User: The target is a bacterial DUF86 domain-containing protein: MDRDIVQAKLESLRRCVERIADKTPSSADRLAHDPDLQDIIALNLQRAVQLCVDLAAHVIADTSSKAPSTMADNFAILQEANVITPALAERMMKAVGFRNIAVHSYQTIDWNIVYQICTRHLNDFRQFAKAIAQQLAKH

The starting design is an 80-residue minibinder: MTEEERREIEEMLEELKRDRERSKRAYRFGMRGIERMRRSGEEPPEDVENMDEFLTFLFQLLMQIFAWLISRLERKLAES

Predicted starting complex, target first:
């Protein structure tokens, strides 16, 4: 496992989780009716979840691998997996101006579920980051 | 909307779609690793076993978020 890459992803995850916590409104109803909060939380949640998927897949693959050829696959996955950069997220927030936000029902997020994640399950991301950091410390 | 703004949105949309496909590959790669452990008869470490359920939950959530973000950008292009 490449320690520098994993540590950078863990720090990015921490920042995403902190930003979600900072922006989570006082009620699910406020989130469901505030497009600016929806954009900020959705983008940071997407990034946080992406980082968790990438780290989990890498750890699982590293633990199951016994041949040197799979080390290249693990590295490629880790490189690919850091795909929404802070720059892309910032461009999306600025350039699109997600305020044109009559989100129609075709591809609608359930904001009540998102709110539960932001208020009741954000610590799951922190516990995941702790578990990854512990795996990194074993080496 | 200007042609430059339209081009930027199209680039962001392509990047998001590419990111979604990369996420699918990462998920499938991790799930193959879990399957290999189970077939070998070796018991995966407790942290790895718990990650199976968490990884699946996260991936399903991620796909919903990608769909929402992509739909937002496609709608913006259609309004031009």
């Amino acid at each position: 496992m490449d320690r520098d890459i994993v540590q950078a992803k863990l720090e990015s995850l921490r920042r995403c989780v902190e930003r979600i916590a900072d922006k989570t409104p006082s009620s699910a109803d406020r989130l469901a009716h505030d497009p600016d909060l929806q954009d900020i939380i959705a983008l940071n949640l997407q990034r946080a979840v992406q980082l968790c998927v990438d780290l989990a897949a890498h750890v699982i693959a590293d633990t199951s691998s016994k041949a040197p050829s799979t080390m290249a696959d693990n590295f490629a996955i880790l490189q690919e997996a850091n795909v929404i950069t802070p720059a892309l997220a910032e461009r999306m927030m600025k350039a699109v101006g997600f305020r044109n936000i009559a989100v129609h029902s075709y591809q609608t997020i359930d904001w009540n579920i998102v709110y539960q994640i932001c208020t009741r399950h954000l610590n799951d991301f922190r516990q995941f980051a702790k578990a990854i950091a512990q795996q990194l410390a074993k080496h | 909307m200007t042609e430059e703004e339209r081009r930027e949105i199209e680039e962001m949309l392509e990047e998001l779609k590419r990111d979604r496909e990369r996420s699918k590959r990462a998920y499938r790669f991790g799930m193959r690793g879990i399957e290999r452990m189970r077939r070998s008869g070796e018991e995966p470490p407790e942290d790895v076993e718990n990650m199976d359920e968490f990884l699946t939950f996260l991936f399903q959530l991620l796909m919903q978020i990608f769909a929402w973000l992509i739909s937002r950008l496609e709608r913006k292009l259609a309004e031009s």

How does it sit on the target?

Advisor: Every structure and outcome here is a computed prediction, with nothing measured in a lab. The binder has two helices joined by a loop. Its second helix lays Leu55, Leu58, Leu61, Leu62, Ile65 and Leu69 along the target helix that carries Gln46, Val49 and Val53. Near one end, binder Trp68 meets target Ala42, Ile109 and Trp111. The binder's first helix reaches target Gln50 and the stretch from Ile60 to Ser64.

User: Taking that as the parent sequence, what does a step with D19T, F54G and R72D do?

Advisor: It is predicted to be deleterious. In the parent, binder Asp19 grazes target Gln50, Phe54 rests against target Phe128, and Arg72 forms a salt bridge with target Asp39. The variant cannot be placed reliably. Glycine removes an aromatic ring and Asp72 would face a like charge, so either could contribute.

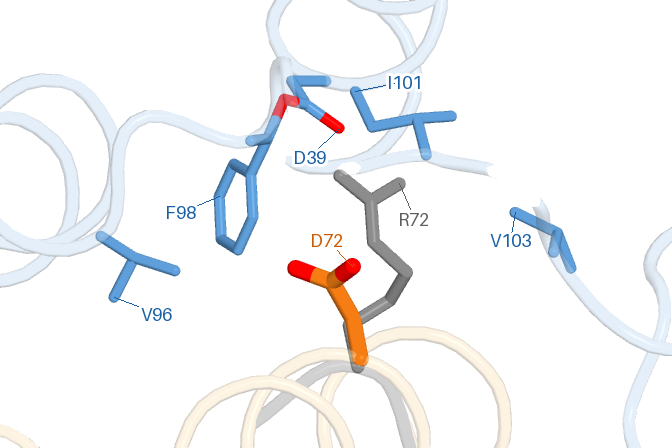
R72D overlaid on the parent's pose, with the old side chain gray, the new one orange, and target residues including Asp39, Phe98 and Ile101 blue. Here and below, any dashes link polar atoms that lie close in one sampled model; some don't hold up in repeat predictions, and the text doesn't count them.

User: What about L16V, S23G and L62H?

Advisor: Predicted affinity falls sharply. Binder Leu16 has no consistent partner, but Ser23 hydrogen-bonds to target Gln50, and Leu62 nestles among target Gln46, Val49 and Gln50. No dependable arrangement emerges afterward. Glycine cannot make that side-chain bond, and histidine may be too polar beside the target's valine, though the effects cannot be separated.

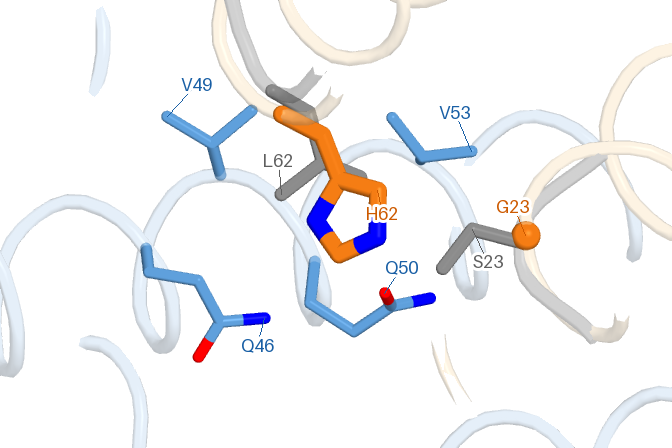
L62H and S23G overlaid on the parent's pose, with target Gln46, Val49, Gln50 and Val53.

User: And S23V, F54L and L61F?

Advisor: This variant is a far poorer predicted binder, and its position is uncertain. Valine lacks the hydroxyl that binder Ser23 offers target Gln50. The other substitutions shrink the side chain facing target Phe128 and enlarge the one facing target Val49. Both stay hydrophobic, so shape may matter too.

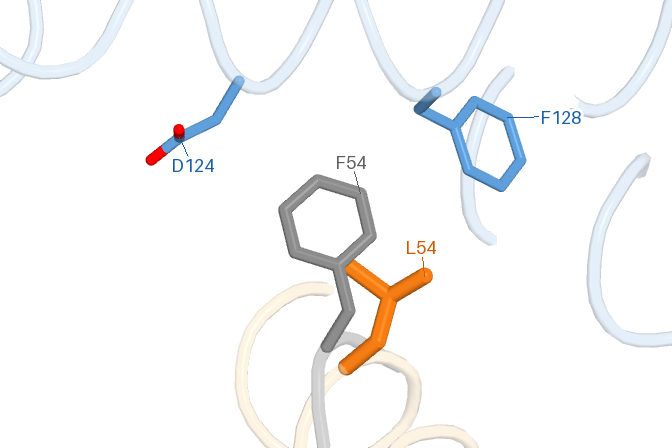
F54L overlaid on the parent's pose, with target Asp124 and Phe128.

User: How do S23P, F54W and W68F fare?

Advisor: They come out behind in the prediction, with no trustworthy new contacts to inspect. Proline gives up the hydrogen bond to target Gln50 and could distort the binder's first helix. Binder Trp54 might crowd target Phe128, while Phe68 offers less surface to target Ala42, Ile109 and Trp111.

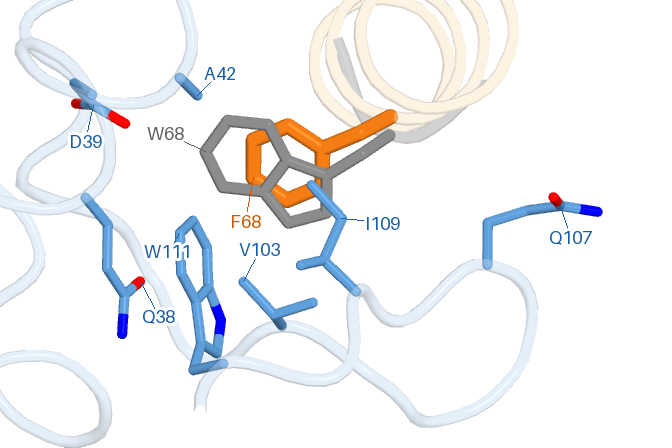
W68F overlaid on the parent's pose, near target Ala42, Ile109 and Trp111.

User: What happens with G30M, R72F and K76I?

Advisor: The step is predicted to destabilize the complex greatly. Binder Gly30 lies just within reach of target Ala57 and Ile60, where methionine may lack room. Phenylalanine cannot keep Arg72's salt bridge to target Asp39, and binder Lys76 has no steady contact to lose. The variant's placement is unresolved, so these reasons are inferences.

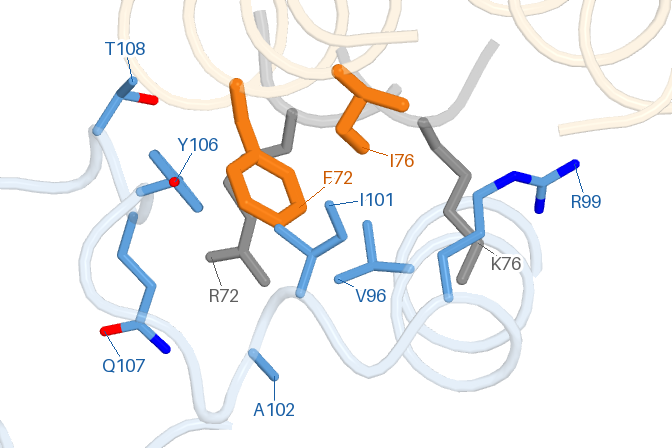
R72F and K76I, with target residues including Val96, Ile101 and Tyr106.

User: What about A26V, E53R and Q64N?

Advisor: Predicted affinity rises substantially. On the binder's first helix, Ala26 only skims target Val53, Asp54 and Ala57, whereas valine settles against Val53. On the second, Glu53 and Gln64 have no lasting partners, but Arg53 lies against target Met93 and Asn64 against target Val103. Binder Met37 also gains target Ile60. A closer fit along both helices may explain the gain, though no single substitution can take the credit. All three enter the parent sequence.

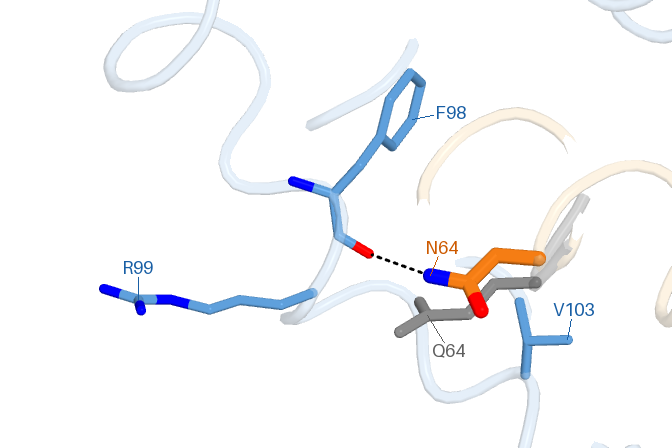
Q64N with the old binder overlaid on the new pose, near target Phe98, Arg99 and Val103.

User: What does M51R do to this parent?

Advisor: It is predicted to be strongly deleterious. Binder Met51, early in the second helix, leans on target Ile60, and with arginine the binder finds no convincing position. A charged group is probably a poor match for that nonpolar surface.

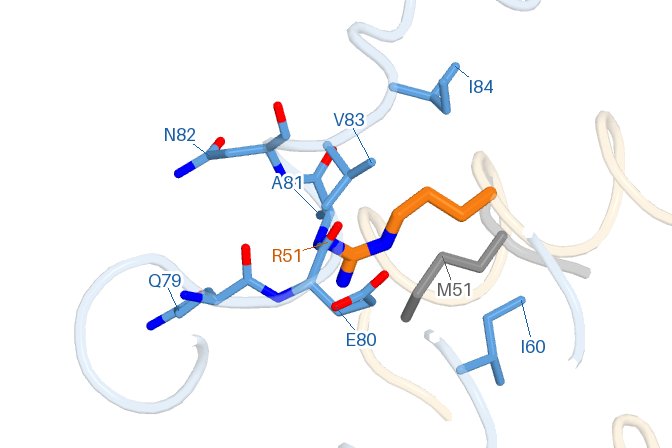
M51R overlaid on the parent's pose, near target Ile60, Val83 and Ile84.

User: And F29M?

Advisor: That comes out far ahead in the prediction. On the binder's first helix, Phe29 contacts target Ala61, while methionine reaches Ala57 and His58 as well. A flexible chain may follow this surface better than a rigid ring does. Elsewhere, binder Leu61 gains target Ile101, Ala67 gains target Tyr106, and Arg72 hydrogen-bonds to the backbone of target Pro35. Binder Phe57 and Asn64 lose target Val96 and Val103, respectively. F29M joins the parent sequence.

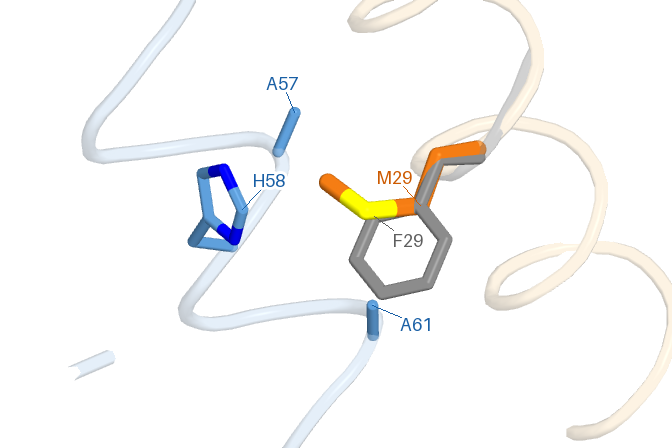
F29M with target Ala57, His58 and Ala61.

User: How does I65L compare?

Advisor: It is predicted to be about neutral. Either side chain on the binder's second helix sits against target Leu45 and Gln46, suggesting that the site accepts both shapes. Binder Glu43 gains target Met71 and Trp68 gains target Gln38, but Leu61 loses target Ile101 and Arg72 loses its bond to target Pro35. The parent keeps Ile65.

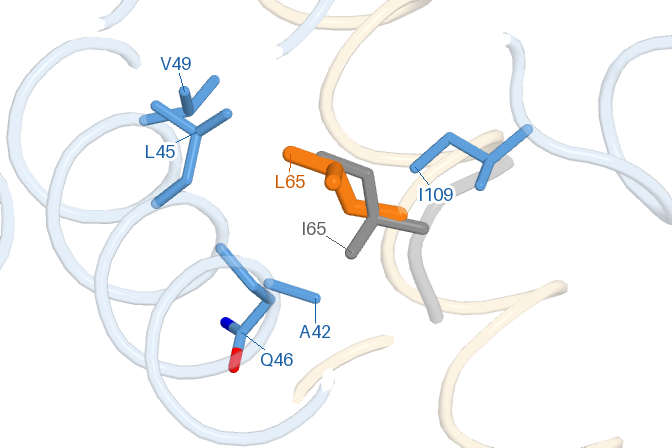
I65L with target Ala42, Leu45, Gln46, Val49 and Ile109.

User: What does M51R do with Met29 in place?

Advisor: Predicted affinity again falls steeply. Binder Met51 still touches target Ile60 in the parent, and the arginine variant again has no reliable placement. The same result in both backgrounds supports the idea that this spot suits a nonpolar side chain.

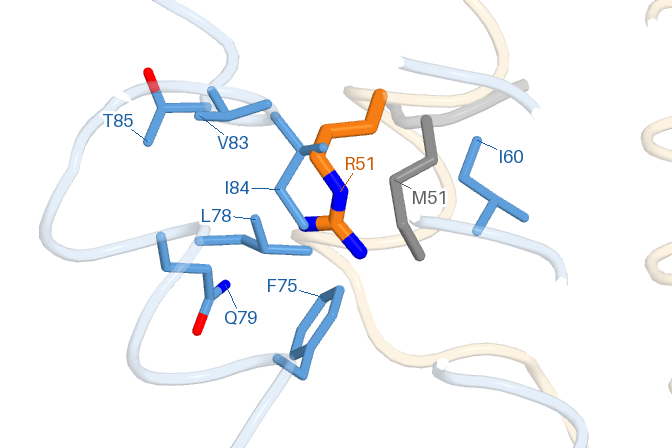
M51R overlaid on the parent's pose, near target Ile60, Phe75 and Leu78.

User: What about D19T on its own?

Advisor: It makes a much poorer predicted binder. Asp19, on the binder's first helix, now rests against target Gln50, whereas threonine only brushes Gln46 and Gln50, and the binder shifts. Binder Ser23 gains a hydrogen bond to target Gln50 and Arg22 leaves the like-charged target Lys9, but Arg72 loses its bond to target Pro35. Aspartate may help set the alignment, although these mixed changes do not explain so large a drop.

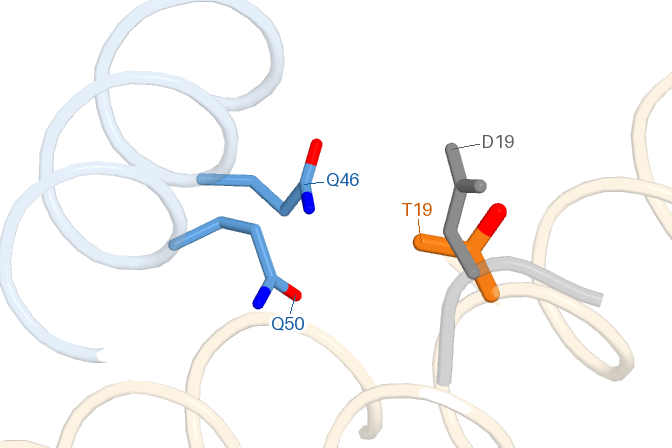
D19T with target Gln46 and Gln50.

User: And D19N, F66W and R75H?

Advisor: Together they are predicted to destabilize the complex severely. In the parent, binder Asp19 meets target Gln50, Phe66 covers target Gln46, and Arg75 just reaches target Gln107. The new contacts are uncertain. Losing the aspartate's charge or enlarging the ring could matter, but neither is isolated.

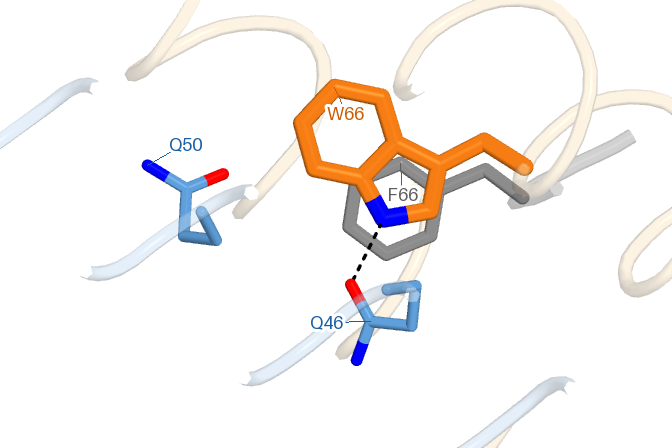
F66W with target Gln46 and Gln50.

User: What is the effect of W68L?

Advisor: It comes out far behind in the prediction. Binder Trp68 spans target Ala42, Thr108, Ile109 and Trp111, and the leucine variant has no well-defined position. Leucine is probably too small to bridge that patch of helix and loop. The earlier loss involving Phe68 fits this reading, though it came with other substitutions.

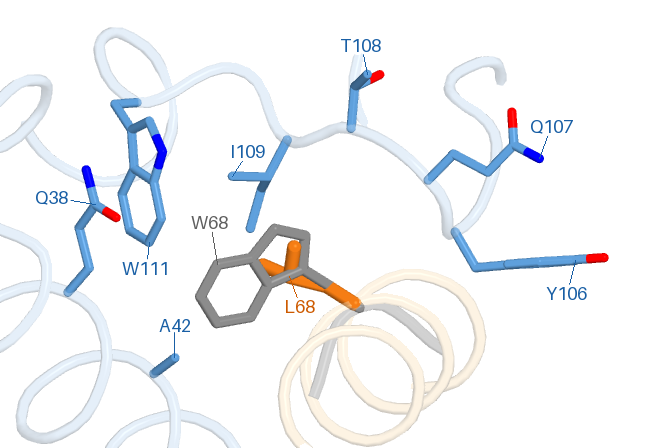
W68L overlaid on the parent's pose, near target Ala42, Thr108, Ile109 and Trp111.

User: How about I34W, R36H and E43K?

Advisor: This step is predicted to be highly deleterious. Binder Ile34 lies against target Ile60, Arg36 hydrogen-bonds to target Ser64, and Glu43, in the binder's loop, grazes target Phe75. Tryptophan might be too bulky and histidine too short, but no dependable structure confirms either idea or clarifies the charge reversal.

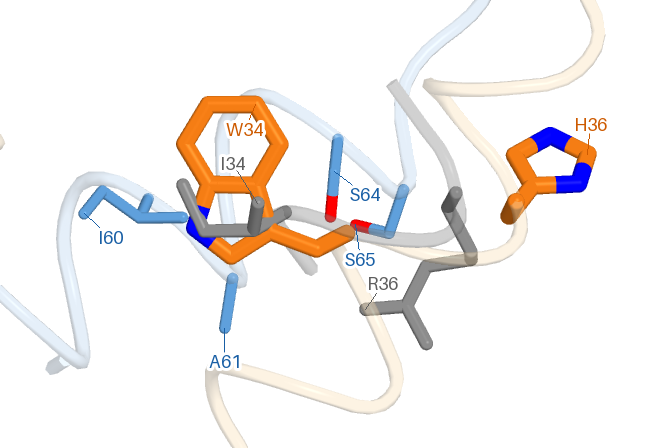
I34W and R36H overlaid on the parent's pose, with target Ile60, Ala61, Ser64 and Ser65.

User: What do E42D, E43F and L62F give?

Advisor: Predicted affinity falls a long way, and the binding geometry is unclear. Binder loop residues Glu42 and Glu43 contact the target little if at all, while Leu62 fits among target Gln46, Val49, Gln50 and Val53. Phenylalanine, like histidine earlier, may be the wrong shape there, but both came with other changes.

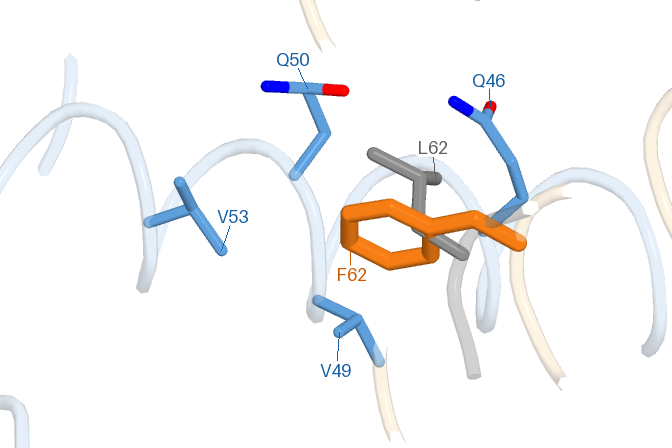
L62F with target Gln46, Val49, Gln50 and Val53.

User: And D47R, F57W and F66Y?

Advisor: The result is a far poorer predicted binder that cannot be positioned with confidence. Binder Asp47 has no regular partner, Phe57 sits among target Met92, Met93 and Phe98, and Phe66 lies against target Gln46. Both aromatic replacements add bulk and a polar group, which these sites may not accommodate.

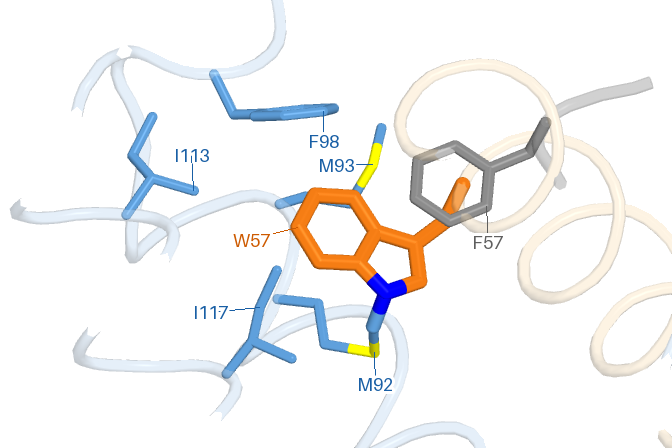
F57W with target residues including Met92, Met93 and Phe98.

User: What about R22V, S23N and I65M?

Advisor: They are predicted to destabilize the complex greatly. Binder Arg22 forms a salt bridge with target Asp54, despite lying near target Lys9, and valine cannot keep that pairing. Binder Ser23 lightly touches target Gln50, and Ile65 meets target Leu45 and Gln46. With no credible placement for the variant, the lost bridge is only one possible cause.

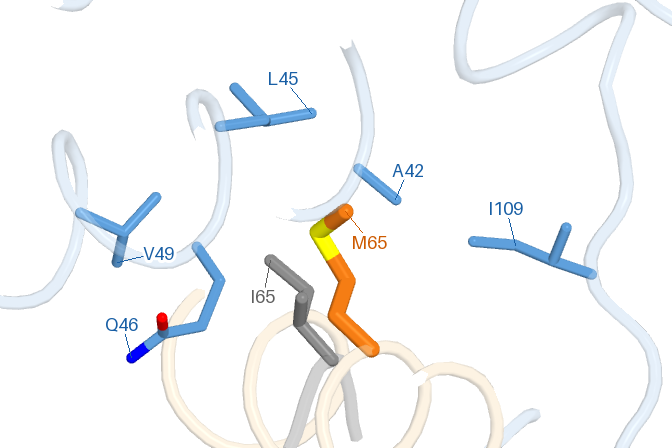
I65M with target Ala42, Leu45, Gln46, Val49 and Ile109.

User: Which design is best overall?

Advisor: The one carrying A26V, F29M, E53R and Q64N is a far better predicted binder than the start, and its interface is modelled with confidence. Its sequence is: MTEEERREIEEMLEELKRDRERSKRVYRMGMRGIERMRRSGEEPPEDVENMDRFLTFLFQLLMNIFAWLISRLERKLAES

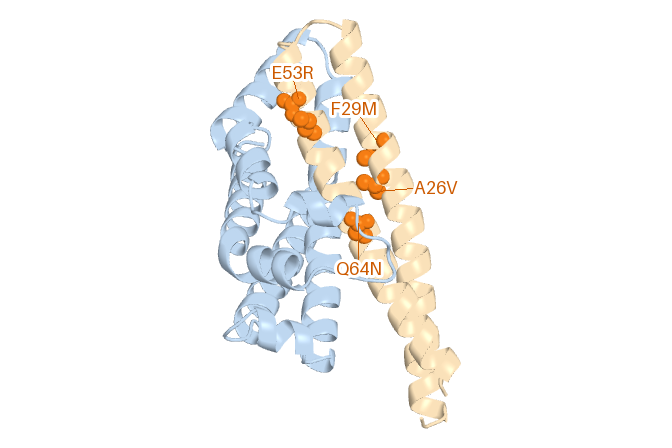
The whole final complex, with the target pale blue, the binder pale orange, and the side chains changed by A26V, F29M, E53R and Q64N as orange spheres.

User: What does this target want from a binder?

Advisor: The predictions favor a closely fitted hydrophobic face. Aliphatic side chains at binder positions 58, 61, 62, 65 and 69 follow the target helix from Ala42 to Val53, with isoleucine or leucine serving at 65. Aromatics flank them: binder Phe54 by target Phe128, Phe57 by target Met92 and Phe98, and Trp68 by target Ile109 and Trp111. Binder Met51 covers target Ile60, and flexible Met29 suits target Ala57, His58 and Ala61. Binder Val26, Arg53 and Asn64 are favored as a set, with Asn64 hydrogen-bonding to the backbone of target Ile101 in the final design.

Around that face, the predictions favor keeping binder Asp19 beside target Gln50, and positive side chains at 22 and 72 opposite target Asp54 and Asp39. The evidence is clearest for Asp19, Met29, Met51 and Trp68, each tested by a lone substitution. The choices to avoid are threonine at 19, arginine at 51 and leucine at 68. Less certainly, because they come from combined changes, the predictions also discourage rings at 62, larger aromatics at 57 and 66, and the loss of those salt bridges.